# Substitutions in a minibinder against an ESAT-6-like protein

Target, an ESAT-6-like protein from Bacillota: MAIKFDYNQTMNQAKLLEELAGDMQNQCVSKLNAVYDNVDAAWSGQAAKVYLAYIRGVQDDLGKKAKYLRDTADFLRTAAQKMRAADAAAKQFAQRV

Starting binder: DEESSESPREFFREFRRVLTELLSSILRRLRSLFASSDNPDVSEILEPIIKMFSELKDSNTQKFEDLFQ

Computed backbone of the complex, before any changes:
Amino acid sequence: MAIKFDYNQTMNQAKLLEELAGDMQNQCVSKLNAVYDNVDAAWSGQAAKVYLAYIRGVQDDLGKKAKYLRDTADFLRTAAQKMRAADAAAKQFAQRV
Amino acid sequence: DEESSESPREFFREFRRVLTELLSSILRRLRSLFASSDNPDVSEILEPIIKMFSELKDSNTQKFEDLFQ
């Protein structure tokens, strides 16, 4: 049994993952909108429309991935709480013997 | 008949640069979380996420070459 669950470490990892998700969504919006606007202002026609749609698709995909990271952070927090409760219960049982 | 530095190729390059920088930053932070994990269950969750973003970064480069040549 070389690896041991660490409640505080896991809760901190969830926090950092949630912060990453927020930064990702904010930077995705700002930086990709700037690229979109430059193309939209400078270029027209069918090829431009394909490119603009692709940029929006990537932006949407990154937004969904940011939500996935936030949901993962929630899962990690829940898992940490459950494992801490299980450890407490096991400790109480061991003390009875 | 002038060569323009504002060709569609230059816009593709800028988008690829911006997206690559975003994905690299995301991967660096995810790998830091993975490296700090002592719990195999957490590592099992983070590993496929790292793979997902790594593949997106590689695929982004390839798709631009295929779509806009």

All structures and binding effects here are computed, not measured.

## Round 1: N to F at position 60

Problem: How would you describe this substitution's impact on binding?

Solution: Positive, the prediction says. In the binder's second helix, N60 only grazes target Y54, whereas F60 packs against target V58. An aromatic ring probably suits this nonpolar surface better than an amide. This variant becomes the parent, the design that further substitutions build on.

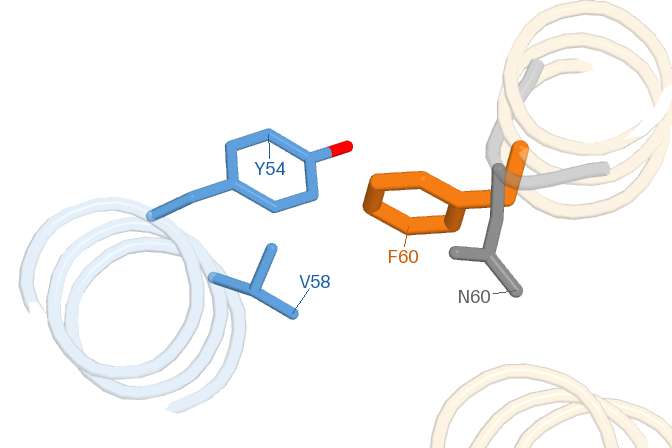
N to F at position 60 near target Y54 and V58, with the old side chain gray, the new one orange and target residues blue. Here and below, any dashes link polar atoms that lie close in one sampled model; a bond that most other predictions lack is treated as absent in the text.

## Round 2: F to Y at position 15, V to A at 42, F to L at 60

Problem: If you tried these together, what would you anticipate for binding?

Solution: A large predicted decline, so the parent stays. In the first helix, Y15 keeps target L32 and V35 but loses Y54, I55 and V58, perhaps because its hydroxyl fits poorly among nonpolar groups. In the second, A42 gives up target Q13, while L60 still reaches V58. No single substitution can be blamed.

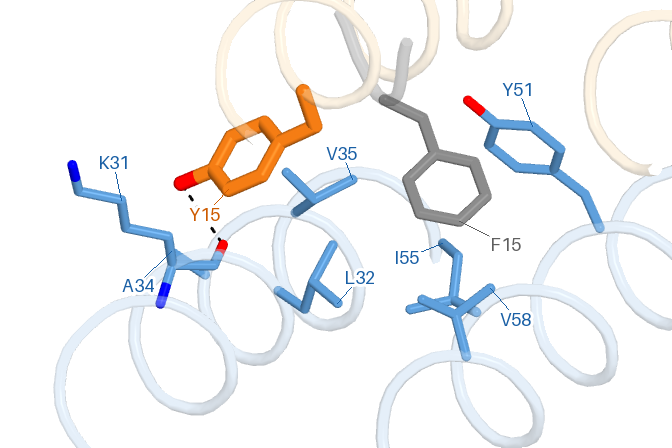
F to Y at position 15, with target L32, V35, I55 and V58.

## Round 3: E to V at position 14, L to H at 33, F to L at 60

Problem: Is binding preserved in this variant?

Solution: No, it is predicted to fall sharply, and no reliable pose emerges. The parent's L33, in the first helix, lies against target Q13, L16 and L17, where polar histidine may be unwelcome. Binder E14 only brushes target V35, but the loss of the ring at 60 could also contribute.

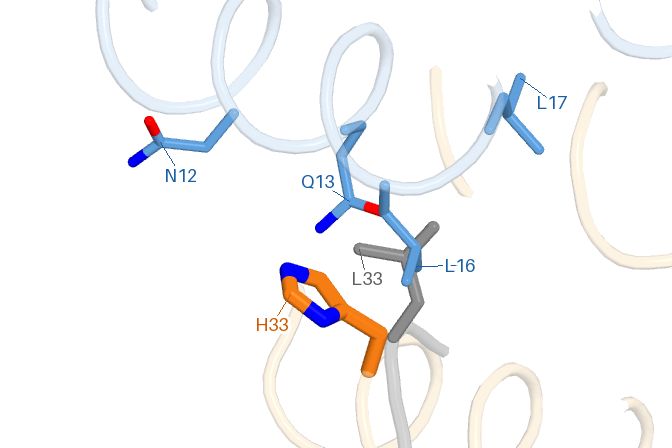
L to H at position 33, with target Q13, L16 and L17.

## Round 4: I to T at position 26, L to I at 33, I to L at 45

Problem: Do these substitutions compromise binding relative to the parent?

Solution: No, predicted binding roughly matches the parent, which is retained. Binder I33 keeps leucine's partners. The smaller T26 holds target L20 but loses M24, while L45 in the second helix adds target T72 and L76 to F75. Loss and gain may offset each other.

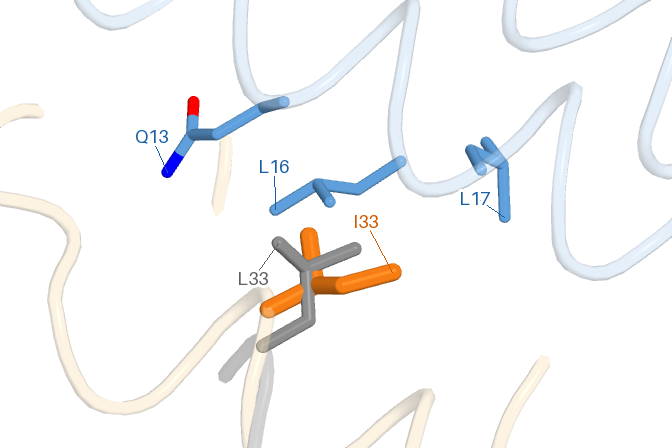
L to I at position 33, with target Q13, L16 and L17.

## Round 5: L to V at position 22, L to V at 30, I to T at 49

Problem: What is the expected binding outcome?

Solution: Probably much diminished binding, with no dependable pose. In the parent, L22 meets target Q27, L30 meets L20, and I49 meets Y68, L69 and T72. Shrinking all three, and making one polar, plausibly removes too much packing across both binder helices.

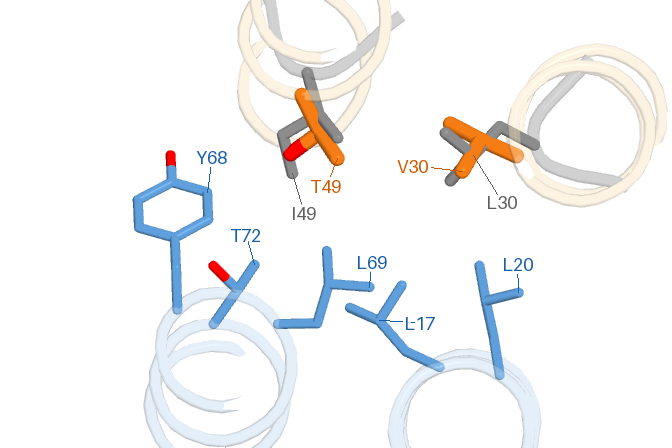
I to T at position 49 and L to V at 30, with target L20, Y68, L69 and T72.

## Round 6: V to I at position 18, R to H at 29, S to H at 37

Problem: Would ordering this variant give me a better binder?

Solution: No, a far worse one is predicted, and its placement is uncertain. The parent's V18 touches target K31 and V35, R29 forms a salt bridge with D23, and loop residue S37 hydrogen-bonds to Q13. Histidine, shorter than arginine and mostly uncharged, is unlikely to replace that bridge, though any of the substitutions could matter.

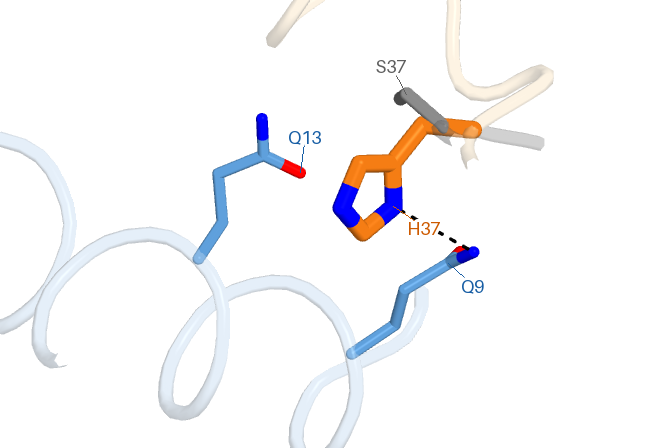
S to H at position 37, with target Q9 and Q13.

## Round 7: L to F at position 46

Problem: How would you describe the impact on binding?

Solution: Negligible, most likely. In the second helix, L46 has no consistent partner, while the larger F46 reaches target L17. Binder N39 gains a hydrogen bond to the backbone of target K4, but L33 loses its packing with Q13. Added contacts need not mean a net gain, and the parent stays.

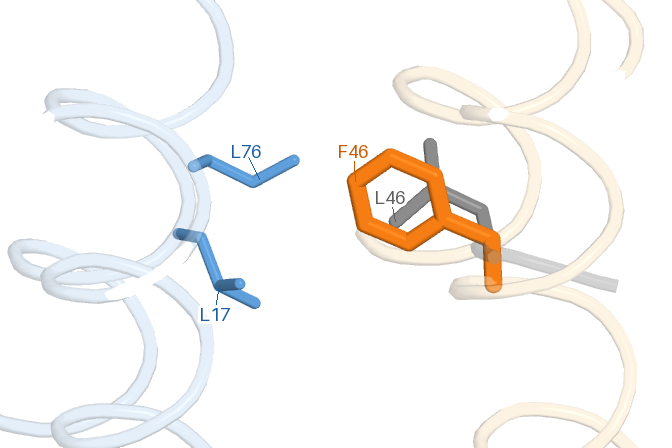
L to F at position 46, with target L17 and L76.

## Round 8: L to Q at position 19, L to V at 30, L to G at 56

Problem: What would you anticipate from trying these together?

Solution: A steep decline in predicted binding, without a trustworthy pose. The parent's L19, L30 and L56 rest against target V58, L20 and K65, respectively. Glutamine adds polarity, valine shortens the reach, and glycine removes a side chain and may loosen the second helix. Their separate effects are unknown.

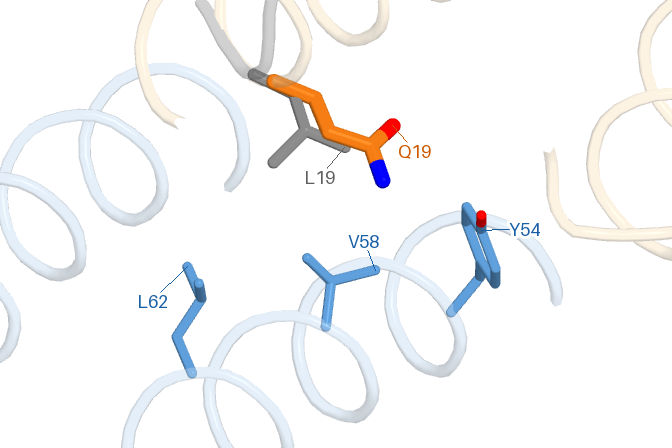
L to Q at position 19, with target Y54, V58 and L62.

## Round 9: F to V at position 15, R to A at 29, L to I at 33

Problem: Does this variant preserve binding?

Solution: No, modelled binding is greatly reduced. Of phenylalanine's target partners, V15 keeps only V35. Binder A29 still touches target L20 but loses the D23 salt bridge. Since I33 keeps its packing and was tolerated in round 4, the two shortened side chains are the likelier causes.

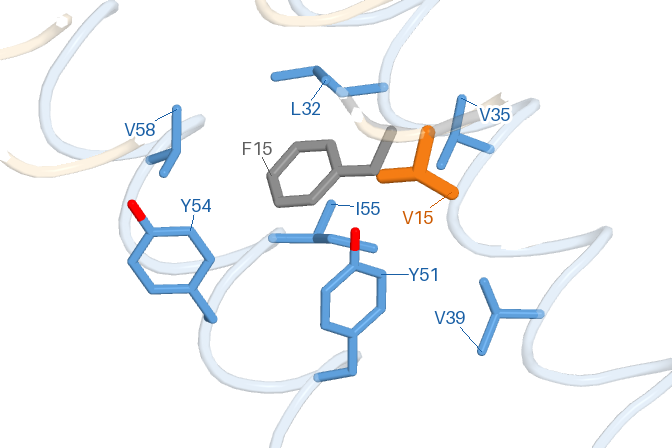
F to V at position 15, with target L32, V35, Y54, I55 and V58.

## Round 10: R to I at position 29

Problem: Does this substitution compromise binding?

Solution: Yes, severely, according to the prediction. Binder I29 keeps target L20 but cannot pair with the negative charge of D23. Elsewhere, binder F11 loses target W43 and L22 loses Q27. This lone substitution suggests that arginine's charge and reach matter, consistent with rounds 6 and 9.

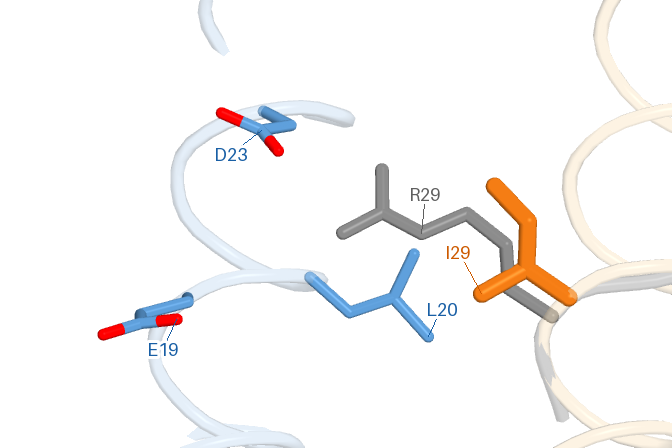
R to I at position 29, with target E19, L20 and D23.

## Round 11: S to I at position 4

Problem: What binding outcome is expected here?

Solution: Probably diminished binding, so the parent stands. Neither serine nor isoleucine makes steady target contact from the binder's N-terminal loop, and binder N39 even gains a hydrogen bond to the backbone of target K4. The contacts do not explain the decline.

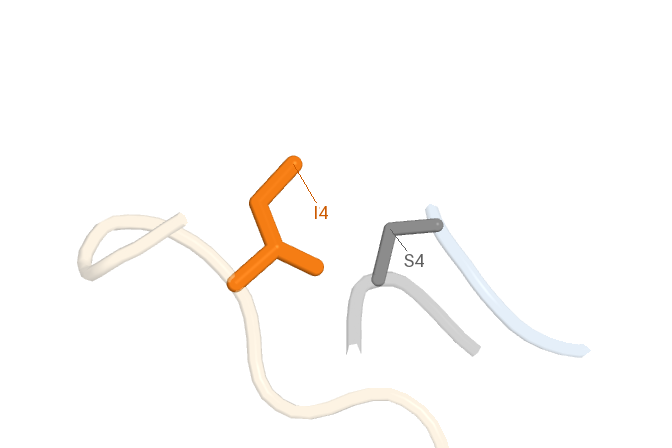
S to I at position 4, with the old binder overlaid on the new pose and no target residue close enough to draw.

## Round 12: E to P at position 2, I to V at 26, L to F at 46

Problem: Would ordering this combination get me a better binder?

Solution: Yes, a better one is predicted, and it becomes the parent. Binder V26 keeps both target L20 and M24, F46 reaches L17, and L19 gains L32. Position 2, in the N-terminal loop, has no steady partner before or after. F46 alone was neutral, so the gain presumably involves another substitution or the combination.

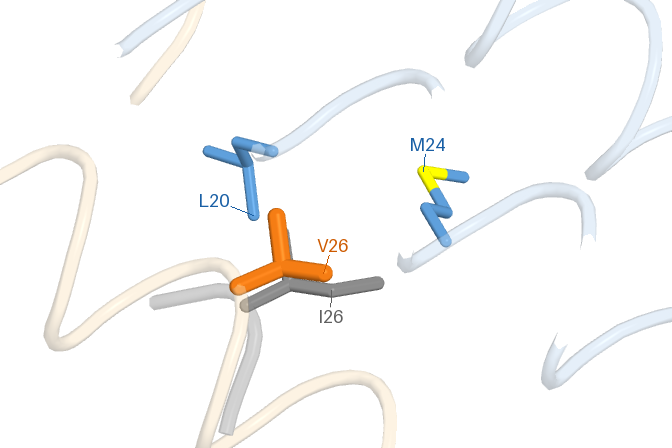
I to V at position 26, with target L20 and M24.

## Round 13: N to S at position 39

Problem: How would you rate this substitution's impact on binding?

Solution: Most likely negligible. In the loop between the binder's helices, N39 only skims target K4 and F5. S39 hydrogen-bonds to the K4 backbone and packs against F5. These additions bring no clear predicted benefit, so the parent keeps asparagine.

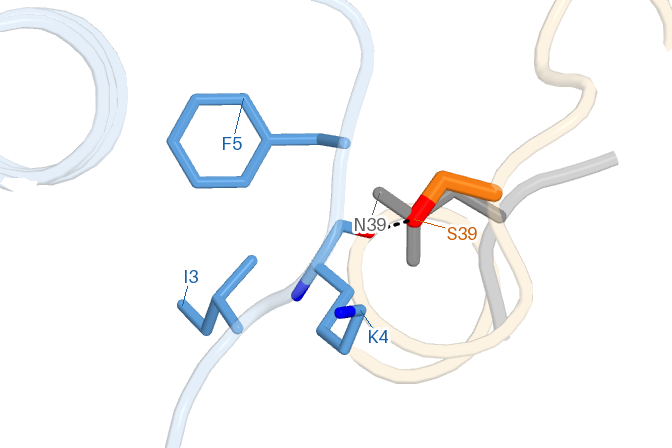
N to S at position 39, with target I3, K4 and F5.

## Round 14: F to M at position 15, L to I at 22, S to G at 36

Problem: If you tried these first-helix substitutions, what would you anticipate?

Solution: A predicted improvement, and all three carry forward. M15 loses target Y54 but keeps L32, V35, I55 and V58, perhaps because methionine is long, nonpolar and flexible. I22 keeps target Q27 but not C28, and G36 retains the backbone hydrogen bond to Q9. Binder E21 gains a salt bridge with target K31, and F46 reaches L76. Credit cannot be assigned individually.

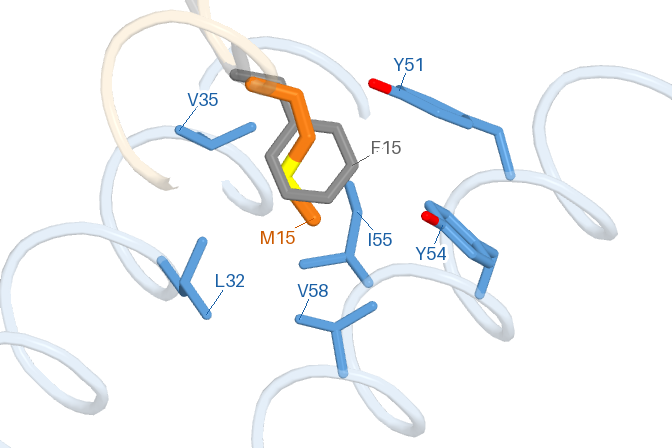
F to M at position 15, with target L32, V35, I55 and V58.

## Round 15: M to F at position 15, V to Y at 18, D to G at 41

Problem: Is binding preserved with these substitutions?

Solution: No, it is predicted to be reduced. Binder F15 regains target Y54, but the bulkier Y18 loses L32, and G41, in the second helix, loses a faint contact with I3. Phenylalanine served at 15 in earlier parents, so this result need not mean that methionine is superior.

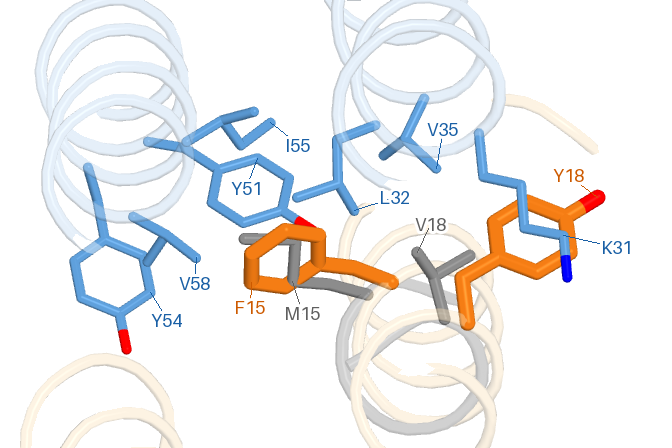
M to F at position 15 and V to Y at 18, with target K31, L32, V35 and Y54.

## Round 16: L to F at position 19, F to Y at 46, F to E at 53

Problem: Do these substitutions compromise binding?

Solution: Yes, heavily in the prediction, with no credible pose. The parent's F53 sits against target M24, K65 and L69, where burying glutamate could be costly despite the nearby lysine. Binder F19 may also crowd target V58, and Y46 may bring a hydroxyl against L17 and L76.

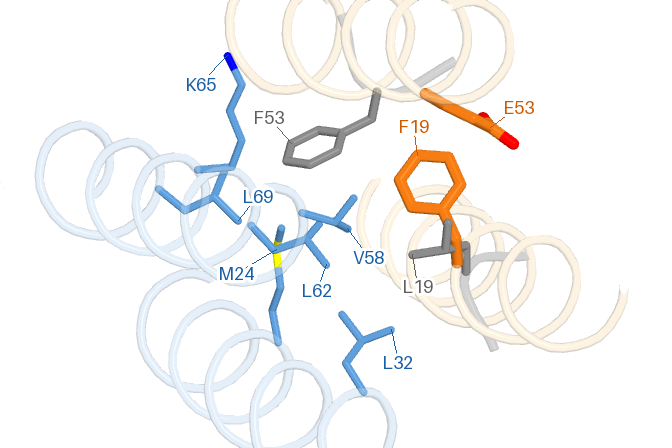
L to F at position 19 and F to E at 53, with target M24, V58, K65 and L69.

## What this target wants

The best design carries the substitutions from rounds 1, 12 and 14. It is predicted to bind far better than the start, with a confidently modelled interface.

Final binder: DPESSESPREFFREMRRVLTEILSSVLRRLRSLFAGSDNPDVSEIFEPIIKMFSELKDSFTQKFEDLFQ

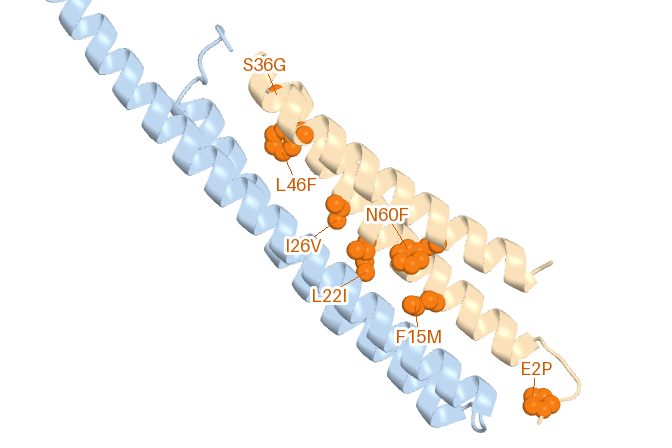
The whole final complex, with the target pale blue, the binder pale orange and side chains that differ from the start as orange spheres.

The predictions favor extensive nonpolar packing by both binder helices. In the first, F11 and F12 cover target W43 and Y51, while methionine or phenylalanine at 15 spans L32, V35, I55 and V58. Aliphatic residues at 18, 19, 22, 26, 30 and 33 continue the strip toward target L20 and L16. In the second, I45, F46, I49 and F53 meet target F75, L76, Y68 and L69, respectively, and a ring at 60 against V58 does better than asparagine.

Among polar contacts, the predictions most clearly favor arginine at 29, paired with target D23. They argue against replacing it or putting isoleucine at 4. More tentatively, since these substitutions come in groups, they disfavor tyrosine or valine at 15, polar residues at 19, 33, 49 or 53, and shrinking several packing side chains at once.